# Shaping a minibinder against a DUF177 protein

The target is a DUF177 domain-containing protein from Synergistota, and the sequence used may cover just one domain. Its site is largely helical, mixing hydrophobic and charged side chains, with loops contributing at the edges.

Target sequence: MKNIILSHYTVRDIEPEPWKETWDNLVDFGERMAPKLEPMNIKLKLRKVILDEITQETLMAGNMVTIQSPEIEVKETPIEELIMLEVGFAECDSCRVPDGVGFPCRTLKDFDGNDRMVLPEEFFMEATLRVAFKSQHEGSCSCSDCSSCASGCGDEEQGIRHKD

Starting minibinder, 76 residues: MEEELSSEEQKKKFKRLSRAFDRYEKLQEKYKDNPELRLRLSRKLISAFSKVFSSDDDEDLVNLEDALAWFSEKEE

Folding the sequences together gives this model.
């Protein structure tokens, strides 16, 4: 069983409405997709990460979603790096520390060029598929008779993996 | 033994999805220097993938495969 883990980052005592909505979207995605990935020998897991201190660094990490899979050899990475989305920061009414001071909340620019503070399911879908099918591709592609080793050197007529 | 190996139909469906995603990734790489077109492809094709996972209707998988074929041929 190979694990894919999606982690949503928040900061203790900071509860922006878009962060709650992002988590809700992630939960809805995970509940729908987990049973669909089980036949591929993949267990989809969600993790909530609560950062303990309010600092510039933790506030900038708030609302980040990362993906990782130790078994598929994918180190924890922000999903926007995998799916090549632009990161931004924007104001929101509920993006405030406990003393009421506002801070810019993390956004991703969506496929239409709009900044999204509430991350939509499509971002989780593409990231998850890239990791899930990396496992399937590696399993089928890395077999011993792969083209680079045997076919090119010894036998010029019978390239087994090519149209021979 | 793995539970996933007990359903031949689900394995066939996921092989088709894996090929579809390989085609999607090739289109993404082809248009890596044209971010606007790359993102338009993501918008259309990831939505199509999502529909396949949201329904048990074989029509959605066929529609995904047809869309990928169409975008692959537009390069001409």

All structures and binding effects here are model predictions, and experiments might show otherwise.

The binder meets the target through its first two helices and the loop after them. Each mutant is compared with the baseline, the best design so far. Mutated residues always belong to the binder, and the partners they touch belong to the target.

## The binder's helices and N-terminus

The first mutant combines Q28M and R43Y. Q28 only grazes the target's M84, E126 and R130, while R43 lies against F111 and forms a salt bridge with D112. The pair is predicted to diminish binding sharply, and the model cannot place the binder reliably. Tyrosine has no charge to offer D112, a plausible cost, though Q28M may contribute.

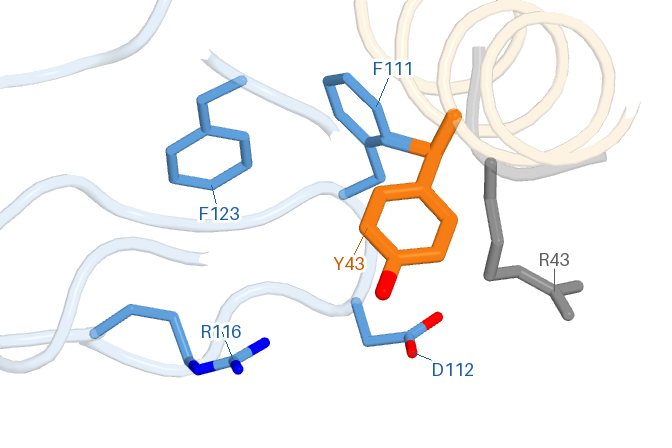
R43Y near the target's F111, D112, R116 and F123, with the old side chain gray, the new one orange and target residues blue. Each close-up shows one of several predicted models, with close polar atoms joined by dashes; the text counts only contacts that most of the models share.

E2L and E4P replace two N-terminal glutamates that have no consistent partner. This mutant is expected to be a weaker binder. The new residues stay clear of the target too, so the contacts offer no explanation; a change in helix stability or overall charge is possible.

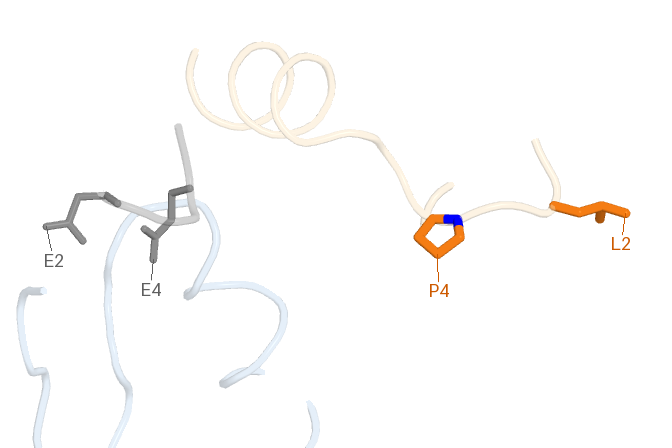
E4P and E2L, with the old binder laid onto the new pose and no target residue close enough to draw.

S18Y, R38M and L39V come next. S18 touches F133, L39 touches F111, and R38 rests on M84 while hydrogen bonding to its backbone. Binding is far less likely, by the model, and no convincing complex emerges. Methionine cannot donate that hydrogen bond, but a bulky tyrosine or a shortened leucine could also be responsible.

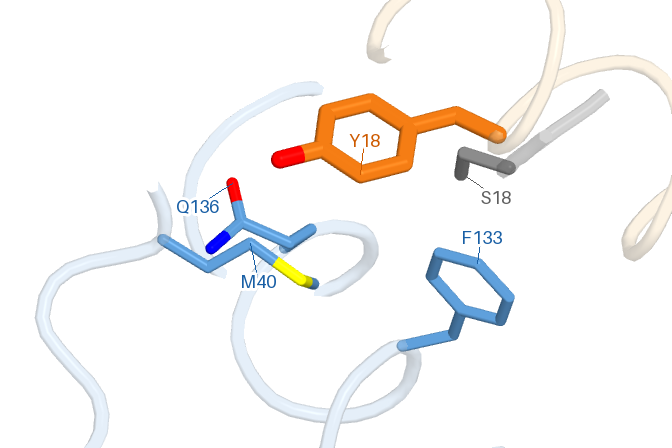
S18Y beside the target's M40, F133 and Q136.

## The hydrophobic center and its polar rim

R40M changes a residue with no stable target contact, and its companion F53I changes a ring nestled among M33, K36, M125 and L129. The prediction is a much weaker binder, with no dependable pose. Isoleucine probably cannot fill the space between those side chains as a phenyl ring does.

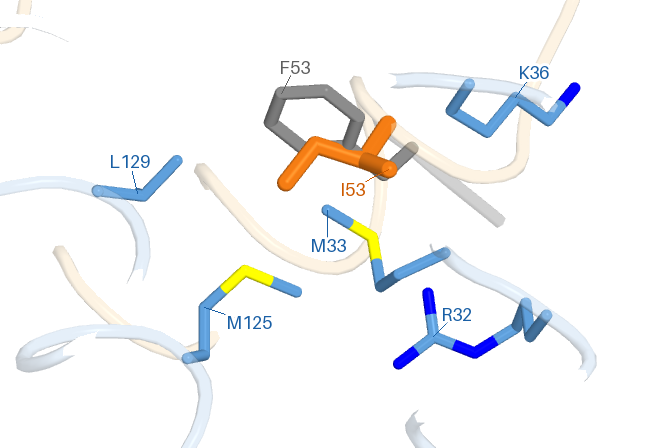
F53I among the target's R32, M33, K36, M125 and L129, with the mutant laid onto the earlier pose.

F53V alters the same ring, this time with E4A, away from the interface. Again the mutations are predicted to diminish binding greatly, and the placement is uncertain. Suspicion falls on the shared loss of F53, although neither mutant isolates it.

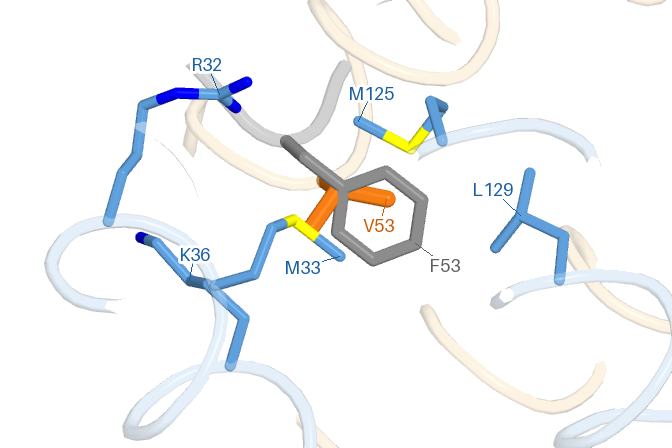
F53V laid onto the earlier pose, near the target's R32, M33, K36, M125 and L129.

In the mutant carrying L17I, Y24D and S42N, the original L17 touches F133, Y24 leans on and hydrogen bonds to E126, and S42 meets F111. The result is expected to be a far weaker binder. I17 and N42 keep their partners, but D24 forms a salt bridge with R130 and the pose shifts. The binder's E25 loses its own bridge to R130, and R38 leaves M84. New contacts from the binder's S18, Q28 and S50 apparently do not compensate. An acid at position 24 may be drawn toward R130 and away from the like-charged E126.

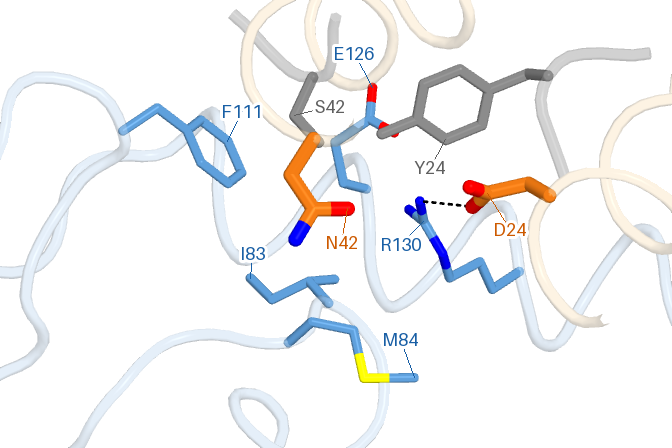
S42N and Y24D with the target's I83, M84, F111, E126 and R130.

E2W and E4L, both outside the contact surface, accompany F49L, whose original ring sits against L129. This mutant is much less likely to bind, by the model, which finds no trustworthy arrangement. Leucine may cover L129 less well, but the N-terminal mutations cannot be dismissed, since changing those positions alone already lowered predicted binding.

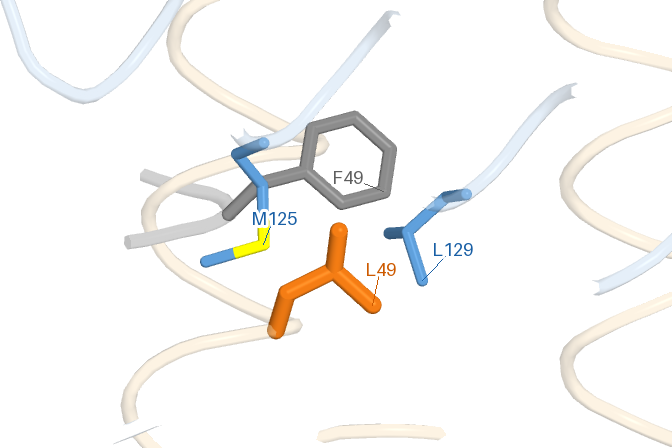
F49L near the target's M125 and L129.

Y24M, E25D and S54N touch three polar links: Y24 to E126, E25 to R130, and a hydrogen bond from S54 to R32. Predicted binding falls steeply, and the complex is poorly defined. Methionine lacks tyrosine's hydroxyl and aspartate has less reach than glutamate, so several links may weaken together.

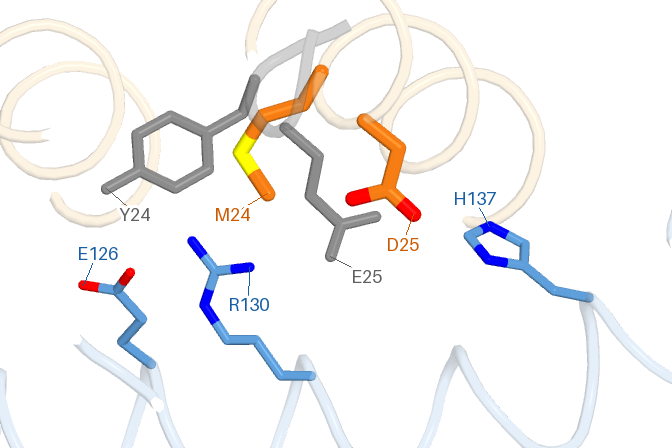
E25D and Y24M facing the target's E126, R130 and H137.

L39Y and F53M replace the leucine against F111 and the ring between M33 and L129. The model expects a much weaker binder and settles on no reliable pose. Methionine is hydrophobic but flexible, and may be a poor substitute for a flat ring; tyrosine might also crowd F111.

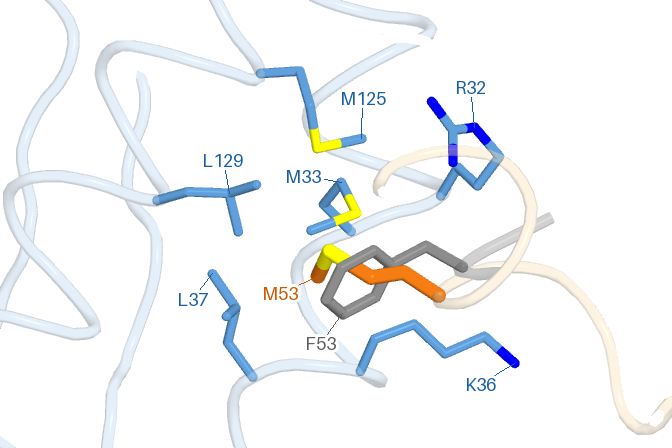
F53M laid onto the earlier pose, with the target's R32, M33, K36, L37, M125 and L129.

## The target's loops and the edges of the site

F14I alters the residue lying on the target's P39 and M40, and R43K alters the partner of F111 and D112. Together they are predicted to boost binding, and this mutant becomes the baseline. I14 keeps both contacts. K43 preserves the F111 contact and the salt bridge, and also rests against D112, while the binder's F53 loses touch with K36. Each mutation retains the broad chemistry, hydrophobic or cationic, in a smaller side chain that may fit better. Their shares cannot be separated.

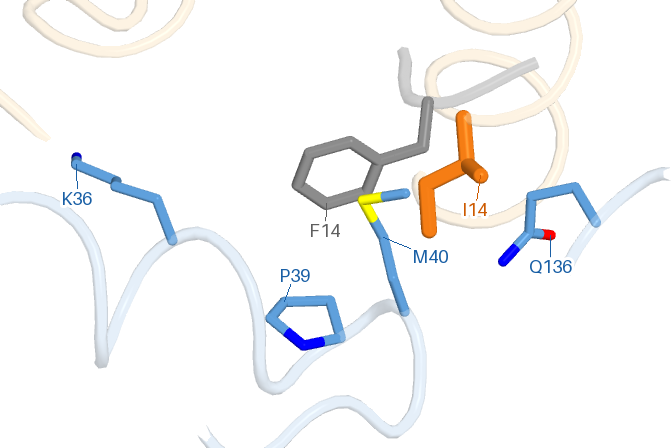
F14I beside the target's K36, P39, M40 and Q136.

On this baseline come S18R, D22E and S54M. S18 touches F133, D22 contacts and hydrogen bonds to H137, and S54 now only brushes R32. The mutant is expected to be a stronger binder, and all three mutations carry forward. M54 reaches F29, R32 and M33, R18 stays on F133, and E22 has no steady partner. The binder's L17 loosens from F133, and its E25 loses the bridge to R130. Methionine's added hydrophobic coverage is an attractive explanation, though it is never tested alone.

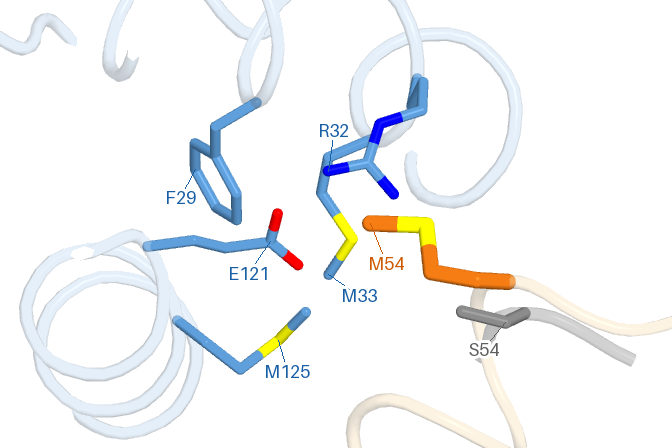
S54M among the target's F29, R32, M33, E121 and M125.

Y24I and L39Q replace the partners of E126 and F111, respectively. Binding becomes less likely, by the model. Q39 still meets F111, but I24 loses steady contact and the binder shifts. Its L17 and F49 gain contact with F133 and its Q28 bonds to R130, while R38 loses the backbone bond to M84, K43 fits less closely against D112, and I46 leaves E122. As with Y24D, the shift suggests that tyrosine helps hold the pose.

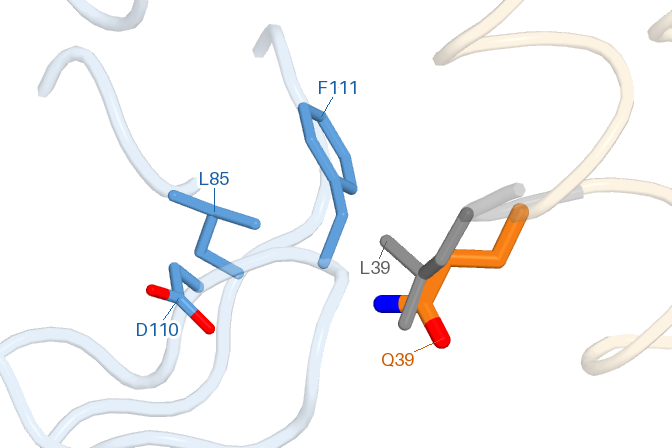
L39Q near the target's L85, D110 and F111.

## The face around the target's L129 and F133

L17M changes a residue that now just skims F133, and F49Y changes the ring on L129. They are predicted to diminish binding substantially. M17 contacts F133 and Y49 keeps L129, though the binder's M54 loses F29. These modest changes hardly explain so large a drop; a hydroxyl in hydrophobic surroundings may be costly.

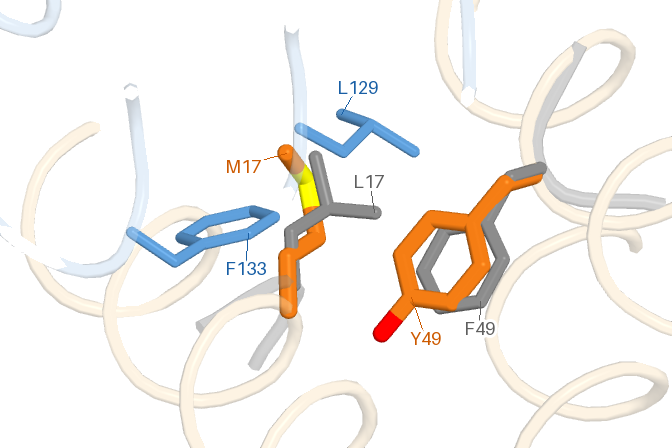
F49Y and L17M with the target's L129 and F133.

I14V, Q28N and F53W affect the contact with P39 and M40, the glancing approach to M84, E126 and R130, and the ring against M33 and L129. A far weaker binder is expected, with no credible pose. Tryptophan may be too large here. Taken with the isoleucine, valine and methionine mutants, this suggests a preference for phenylalanine's particular shape.

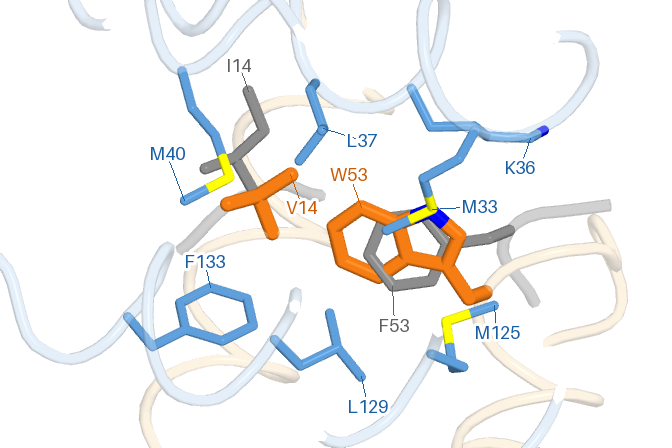
F53W and I14V with the target's M33, K36, L37, M40, M125, L129 and F133.

R18L and R38W replace arginines that meet F133 and M84, the latter with a backbone hydrogen bond. The mutant is far less likely to bind, by the model, and its position is unresolved. Like methionine earlier, tryptophan probably cannot reproduce the reach and bonding of R38, though R18L may matter too.

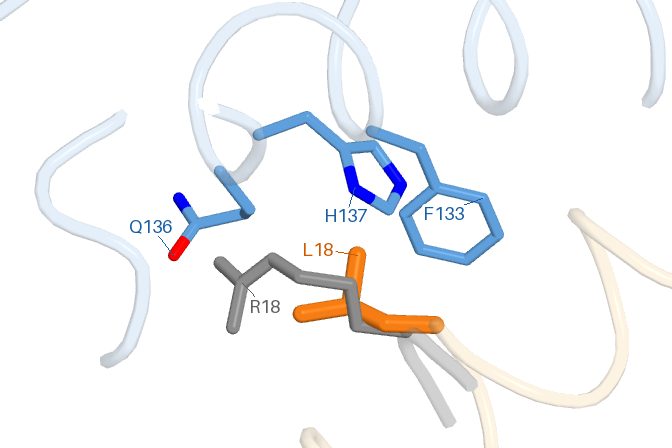
R18L beside the target's F133, Q136 and H137.

F49Y returns with S50F and A69D. F49 rests on L129, S50 lightly touches E121 and M125, and A69, in the third helix, has no regular partner. Predicted binding is greatly diminished, and no pose is well supported. Beyond the hydroxyl at 49, a ring at 50 could crowd the interface, and aspartate at 69 could disturb the fold.

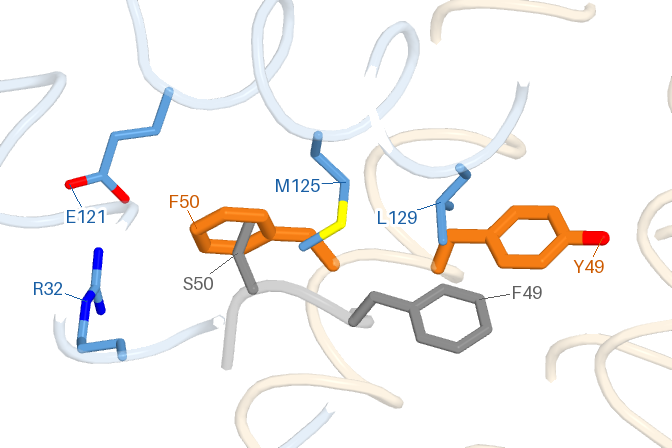
S50F and F49Y near the target's R32, E121, M125 and L129.

## What the target wants

The best design carries F14I, S18R, D22E, R43K and S54M. It is expected to be a much stronger binder than the start, and its interface is predicted with confidence.

Final sequence: MEEELSSEEQKKKIKRLRRAFERYEKLQEKYKDNPELRLRLSKKLISAFSKVFMSDDDEDLVNLEDALAWFSEKEE

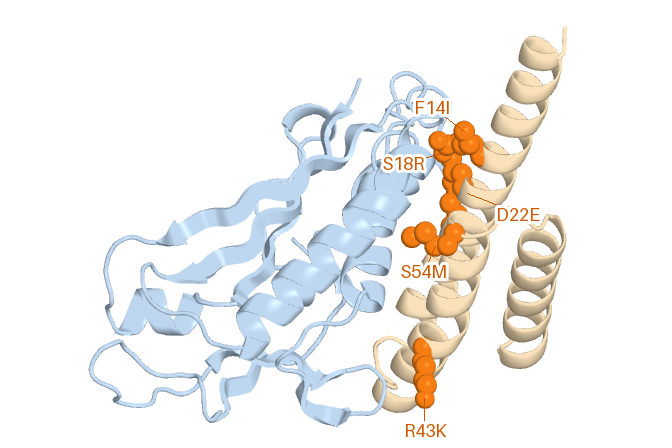
The final complex, with the target pale blue, the binder pale orange and side chains that differ from the start as orange spheres.

The predictions favor a hydrophobic center, with the binder's F21, I46, F49 and F53 covering the target's M33, M125, L129 and F133. Around it, they favor isoleucine at 14 against P39 and M40, methionine at 54 reaching F29, and leucine at 39 on F111. Arginine at 18 is accommodated against F133.

At the rim, the favored design has tyrosine at 24 bonding to E126, arginine at 38 for the M84 backbone, a positive side chain at 43 for D112, and aspartate at 56 paired with K36. F21, I46 and D56 are never mutated, so their roles rest on modelled contacts alone.

The predictions argue against replacing F49, F53, Y24 or R38, removing the charge at 43, or treating the N-terminus as free to change. Because every mutant carries several mutations, these preferences for single positions remain inferences.